The starting design was an 84-residue helical minibinder that lay against a purine-binding chemotaxis protein from Methanomethylovorans.

Target sequence: MAELALKKETGLKKETRSEELLQLVVFQLAEEEFGLDIMQVQEIIRIPDITRIPHSPDYVKGVINLRGKIITVINLDIRFGMHQKEHDESSRIIVAEVDDNVVGMVVDSVSEVMRLPVSTVEPVPDIISSKIDTNYLKGVGKLEDRMLILLDITKVVIDDSVSKVAYC

Starting binder sequence: QNALSFEESQEAQAEMFIALVAKALRDGDISRKGVVIEFLKENGYDDAEEAIEDLPEKDIKELFALGLQGDVERLIELARELRQ

The predicted pose of the binder on its target:
Amino acid sequence: MAELALKKETGLKKETRSEELLQLVVFQLAEEEFGLDIMQVQEIIRIPDITRIPHSPDYVKGVINLRGKIITVINLDIRFGMHQKEHDESSRIIVAEVDDNVVGMVVDSVSEVMRLPVSTVEPVPDIISSKIDTNYLKGVGKLEDRMLILLDITKVVIDDSVSKVAYC
Amino acid sequence: QNALSFEESQEAQAEMFIALVAKALRDGDISRKGVVIEFLKENGYDDAEEAIEDLPEKDIKELFALGLQGDVERLIELARELRQ
């Protein structure tokens, strides 16, 4: 925001390339802040009644019927091996698309949407990589007063024995 | 006070679009479709709900992407084309 105002005021040269921006949904999971590309998010909903799937992996909470579509819902905290927080009124399901799949992910809260310059994205630092499998992550976004863990949704959606189950 | 450049106007519109997403988030539930509808209404598209309601998600995603870019003219044009 300040950079744009400076460009306007100074008449910055057109040869300065526009900075590529990530458009992120910011959500909380346990004690951490995560960012997810808003273009992968179809909607964010309150947690409805969820139907258990017998014999599903522990991180699969069940399925929901979202306007006629059956969507598999996962517990991200369990998927990441994090301490599971009890869900409350702030909890949400982020309904996200990955390639041809659609999945719901339970998160502790969704706080904002922000724009983040790609140039500020850094590799996952050791303190985070010791806690969370970096296969699920694209990196971290550093802001003046906080750090976002950038989620790679493609790695979160399983390639195990349960891929593409949502069609049932 | 002077006329904004095309890029500056587009950036302002992108910020307005993001503000609509943020507002929907505060209201509890957001959807890509709902945000696109509200953005079209705020930009003078009188029957946005009718135009958008039955579109497949792929088309909604494209309209949403245009909103994030602040390309209001293309967003409205595409919405009209897709209504047919």

The binder's first helix laid I18, V21 and L25 across the target's I38, V110, E112 and V113. Its residues 28 to 32, a loop and the start of the second helix, ran along the target strand at Q42 to I44. Its fourth helix set K61, F64, A65 and L68 around the target's M39. All structures and binding outcomes described here came from prediction, with nothing measured at the bench.

Round 1 paired the binder substitutions E8V and G28V. E8 had only grazed the target's K8, while the backbone of G28 hydrogen-bonded to the target's R92. The variant ranked far lower than the starting design, which remained the baseline. Neither valine held a contact, the binder shifted, and its L25 left the target's V110 and E112. Glycine allows backbone angles that valine resists, so a distorted loop was the likelier cause.

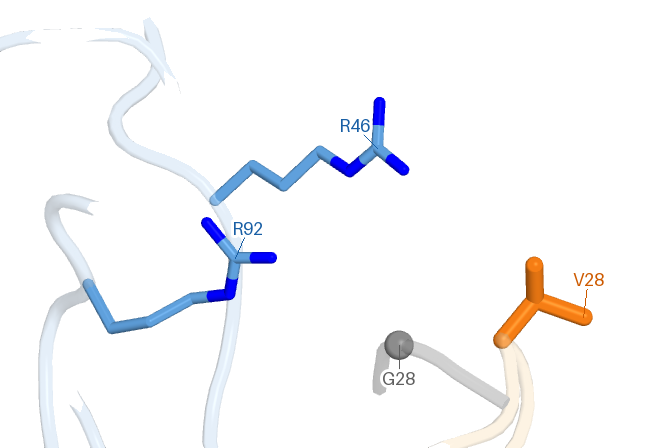
G28V near the target's R46 and R92, with the old side chain gray, the new one orange and target residues blue, as in all the close-ups. Dashes in these pictures mark polar contacts in a single prediction; the text follows the consensus of the predictions, so the two can differ.

Round 2 tried V21S and R32I. V21 had rested on the target's I38 and V113. R32 had lain against the target's Q42, hydrogen-bonded to the backbone at M39 and Q42, and formed a salt bridge with E97. Predicted binding was much weaker. Serine scarcely reached V113, isoleucine kept only the backbone bond to Q42, and the binder moved. A polar group on a greasy patch and a side chain unable to hydrogen-bond could each have contributed.

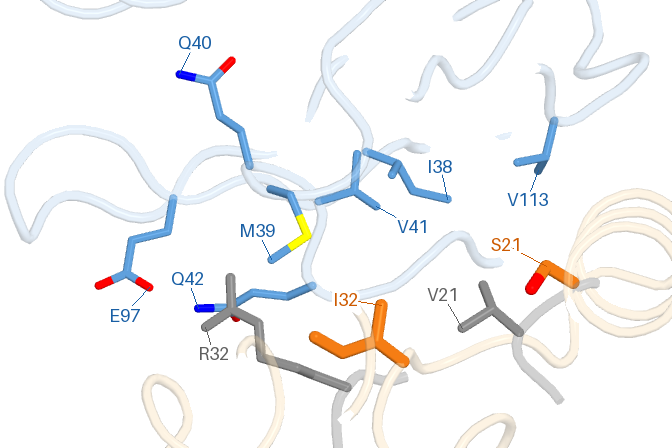
R32I and V21S, with the target's I38 to Q42, E97 and V113.

In round 3 the substitutions were E11W and I30A. E11 had no lasting contact, whereas I30 leaned on the target's I44 and shared a backbone hydrogen bond with it. The ranking hardly moved, and the baseline stood. Tryptophan merely brushed the target's R115, and alanine lost the packing but kept the backbone bond, suggesting that the isoleucine side chain had added little.

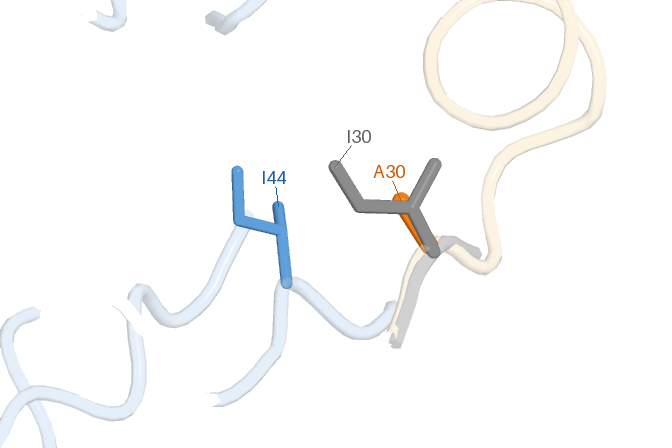
I30A beside the target's I44.

Round 4 combined V21A, at the valine touching the target's I38 and V113, with A65V, at an alanine set against the target's M39. This design ranked lower. A21 made only a faint contact with V113, and V65 only a faint one with M39. The binder's F64 also lost M39, although its I18 gained the target's Q23 and R115. Alanine was probably too small at 21, and valine may have been too bulky at 65.

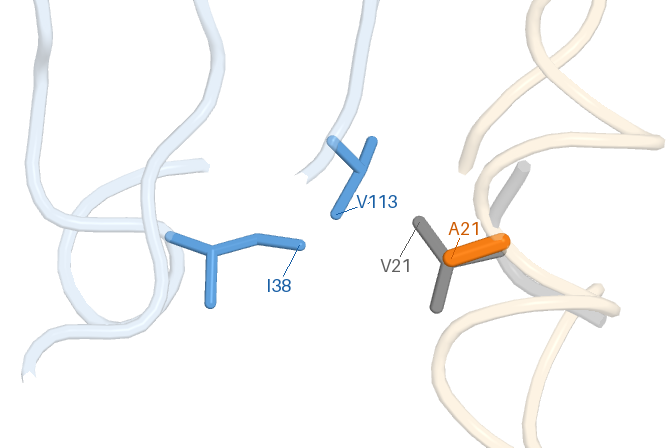
V21A with the target's I38 and V113.

Round 5 reversed two charges with E15R and K61E. E15 had been just within reach of the target's R115, and K61 had lain against the target's M39 and formed a salt bridge with E97. Predicted binding weakened sharply. R15 now sat near R115 and E61 near E97, so repulsion between like charges at either or both sites was the natural explanation.

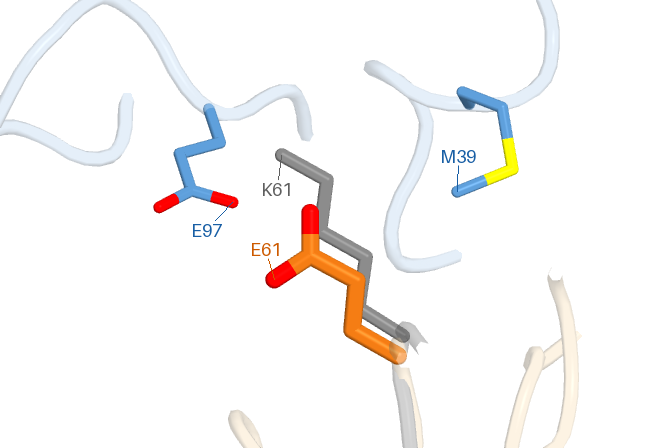
K61E with the target's M39 and E97.

S31R and L68Q followed in round 6. S31 had sat against the target's E43, and L68 against its Q23, I38 and M39. The pair ranked far below the baseline. The binder could no longer be placed reliably, leaving no contacts to interpret. Arginine may have crowded the loop, or a polar glutamine may have spoiled the hydrophobic contact.

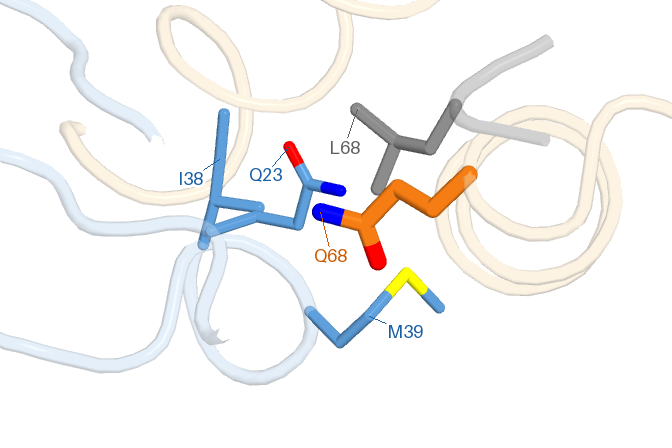
L68Q laid onto the earlier design's pose, with the target's Q23, I38 and M39.

Round 7 made E7M and R32Q. E7 had skimmed the target's K14, and R32 had engaged the target's M39, Q42 and E97. Predicted binding came out weaker. Methionine found no partner. Glutamine kept the hydrogen bonds to M39 and Q42 and added the target's V41, but could not form the salt bridge. The binder's E57 also slipped off Q42, and its K61 stopped packing against E97. Those losses may have outweighed the new contact.

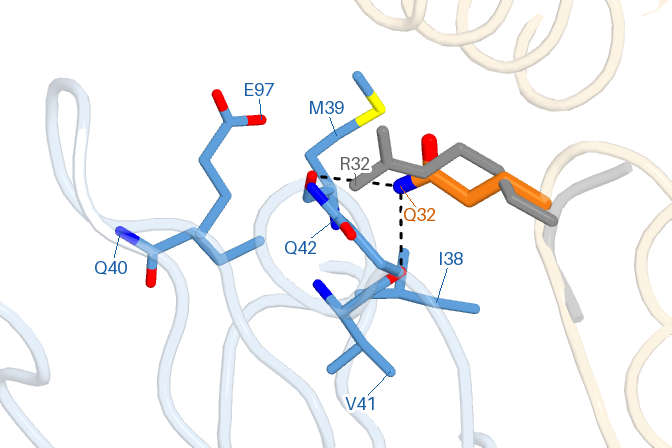
R32Q with the target's I38 to Q42 and E97.

Round 8 took R32Q again, this time with I30F, at the isoleucine that had touched only the target's I44. The design ranked higher, and both substitutions entered the baseline. F30 kept the backbone bond to I44 while spreading across the target's I38, V41, E43 and I44. Q32 hydrogen-bonded to the target backbone at I38, M39, V41 and Q42, and the binder's L25 gained the target's V113, though K61 lost its salt bridge. Since R32Q had ranked lower alongside E7M, the ring was the probable source of the gain, filling space that isoleucine and alanine left empty.

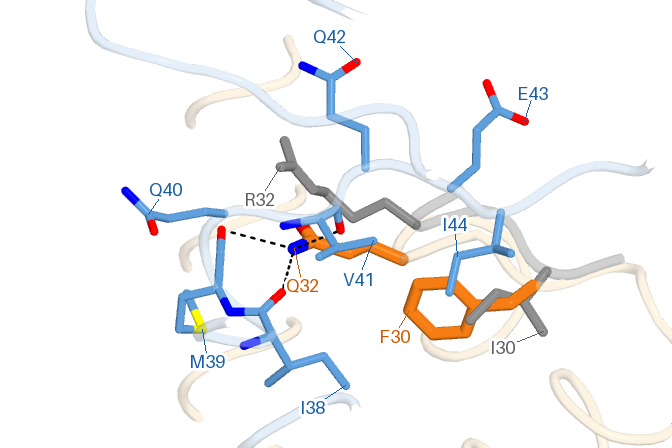
R32Q and I30F along the target's I38 to I44.

Round 9 tested A14S and F64Y. A14 had made slight contact with the target's R115, and F64 had covered the target's I38 and M39. Against the new baseline, the variant ranked lower. Serine grazed the target's Q23. Tyrosine stayed on M39 but traded packing against I38 for a hydrogen bond to its backbone. The binder's F30 and Q32 both lost I38, and its L25 lost V113, so the added hydroxyl seemed to unsettle a snug cluster.

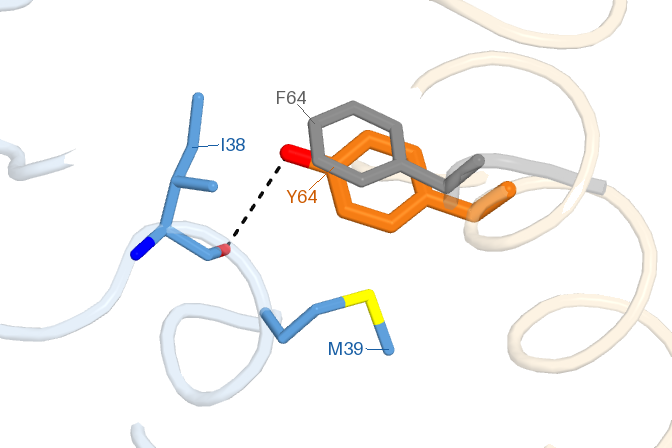
F64Y with the target's I38 and M39.

For round 10, N2Y changed a residue with no regular contact, and L25F replaced a leucine lying on the target's E112 and V113. Predicted binding was far weaker. Tyrosine stayed clear of the target, while phenylalanine reached further, adding the target's V25, I44 and V110. A salt bridge that the baseline had formed between the binder's E11 and the target's R115 disappeared. The contacts did not explain so large a drop, though the ring may have been too big for the site.

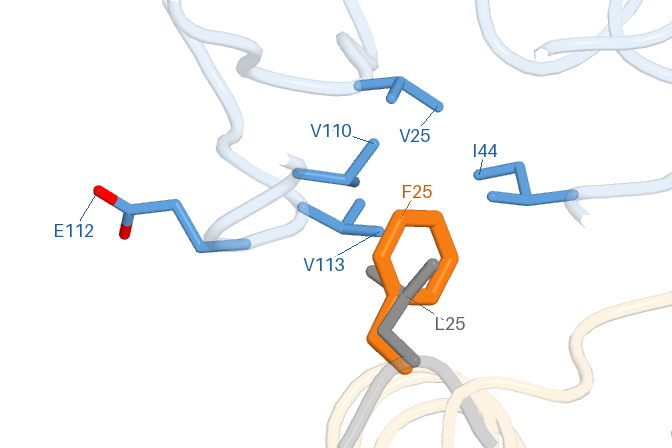
L25F among the target's V25, I44, V110, E112 and V113.

Round 11 brought E11H, at the glutamate paired with the target's R115, and F64L, at the ring covering the target's I38 and M39. It ranked below the baseline. Histidine made no lasting contact and leucine reached only M39. The binder's L68 came off M39, although K61 regained its salt bridge with the target's E97. As with tyrosine, packing against I38 was lost, which pointed toward position 64, but the broken bridge at 11 may also have mattered.

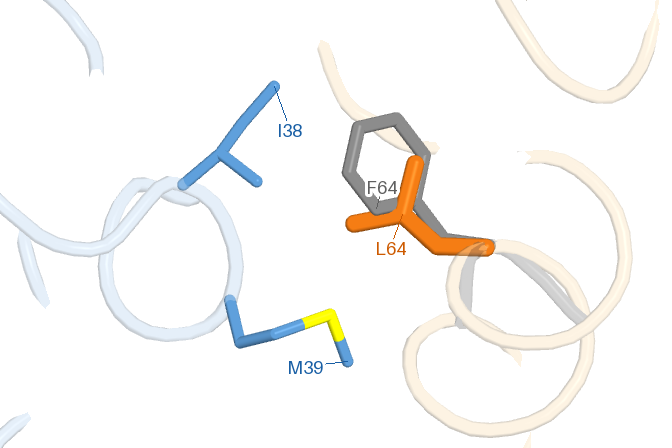
F64L with the target's I38 and M39.

Round 12 altered neighboring loop residues with F30P and S31D. F30 had spanned the target's I38, V41, E43 and I44, and S31 had touched E43. The ranking fell steeply. The prediction gave no trustworthy placement for the binder. Proline removes both the ring and the backbone NH available for strand pairing, and aspartate would put a negative charge beside E43, so either could have been responsible.

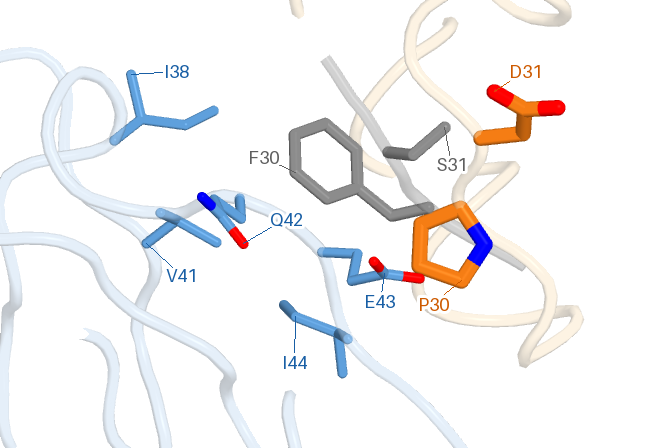
F30P and S31D with the target's I38 and V41 to I44.

Round 13 introduced I18L and D29E. I18 had rested on the target's V113. D29, originally salt-bridged to the target's R46, only brushed I44 in this baseline. Predicted binding was stronger, and the baseline took up both substitutions. L18 kept V113 and extended to the target's R115, while E29 lightly touched I44 and R46. Leucine suits a helix and may have fitted the long aliphatic stem of R115 better, but the two contributions could not be separated.

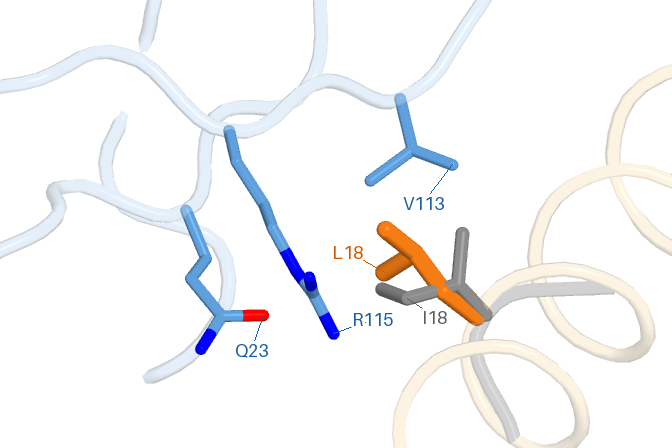
I18L with the target's Q23, V113 and R115.

In round 14, Q1P and K33R changed residues that had no persistent contact with the target. The variant ranked about level with the baseline and was not kept. Neither new residue engaged the target. The binder's E11 lost its salt bridge to the target's R115 without evident cost, suggesting that this pairing was dispensable.

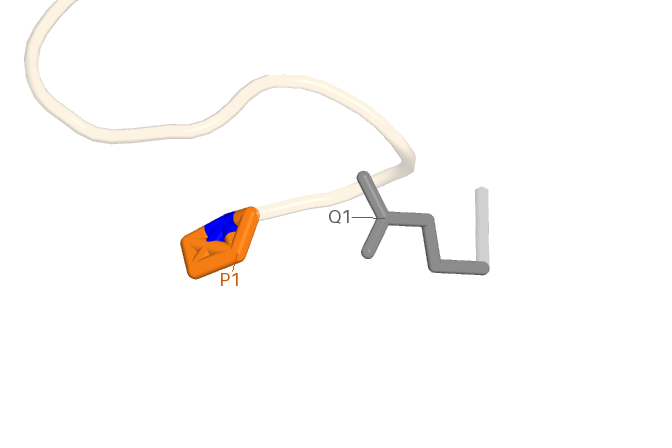
Q1P, with the old binder laid onto the new pose and no target residue near enough to draw.

Round 15 tried A12L, at a position out of contact, with E15Q, at the glutamate grazing the target's R115. Predicted binding was essentially unchanged, so the baseline stayed. Leucine found no partner, and glutamine grazed R115 just as before. A negative charge was apparently unnecessary at 15, even if the positive one in round 5 may have hurt.

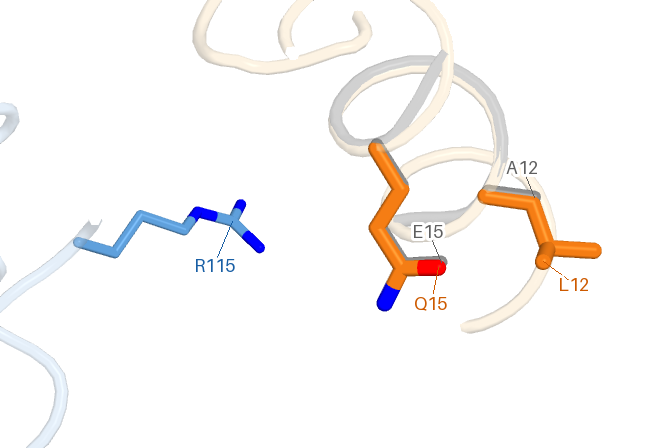
E15Q and A12L with the target's R115.

Round 16 put Q1P, at the free N-terminus, together with E15Q, at the fringe of the target's R115. It ranked much the same as the baseline and was set aside. Proline stayed off the target and glutamine kept its light touch, so there was little to alter the interface.

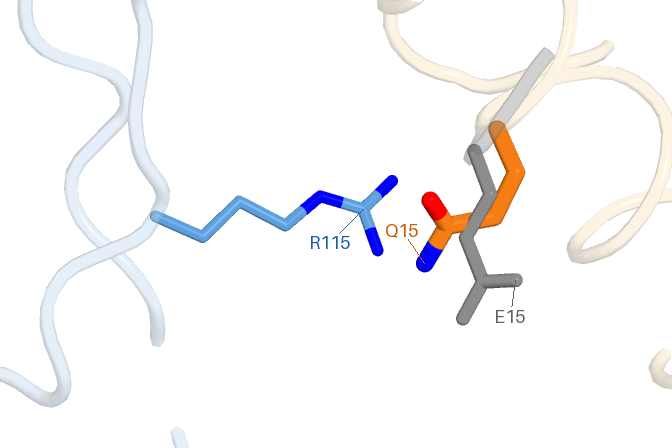
E15Q beside the target's R115.

Round 17 paired N2P, at another terminal residue without a partner, with E15Q near the target's R115. Predicted binding was again about equal, and the baseline was retained. P2 made no regular contact and Q15 still only skimmed R115, consistent with both lying outside the working interface.

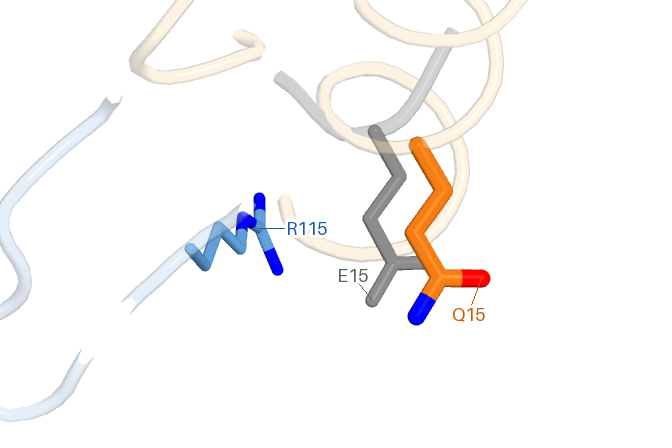
E15Q and the nearby target residue R115.

The best design overall was the one from round 13, carrying I18L, D29E, I30F and R32Q. It ranked far higher than the start, and its interface was predicted with confidence.

Final binder sequence: QNALSFEESQEAQAEMFLALVAKALRDGEFSQKGVVIEFLKENGYDDAEEAIEDLPEKDIKELFALGLQGDVERLIELARELRQ

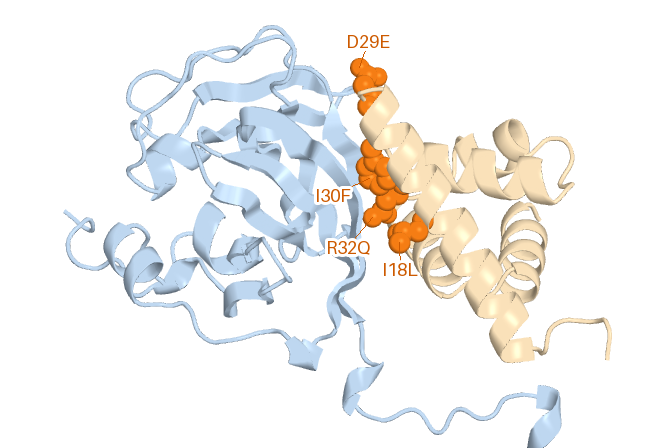
The whole final complex, with the target pale blue, the binder pale orange and the side chains that differ from the start as orange spheres.

Taken together, the predictions favored a binder that paired its backbone with the target's Q42 to I44 strand and covered the hydrophobic surface beside it. In the binder's loop, that meant phenylalanine at 30, reaching the target's I38, V41 and I44, and, alongside that ring, glutamine at 32 to hydrogen-bond with the target backbone. Glycine at 28 and a small serine at 31 were best left in place. On the first helix, the preference was for medium-sized aliphatic side chains, L18, V21 and L25, over the target's V113 and its neighbors. On the fourth, it was for F64, a small A65 and L68 around the target's I38 and M39, with lysine at 61 facing E97.

Because substitutions came in pairs, the warnings are inferences. The predictions disfavored proline or valine in place of the loop's F30 and G28 respectively, smaller or polar residues at 21, a ring at 25, tyrosine or leucine at 64, a polar residue at 68, and like charges facing the target's E43, E97 or R115. The substitutions tried at binder positions 1, 2, 12 and 33 brought no predicted benefit, and additional contacts did not by themselves ensure stronger predicted binding.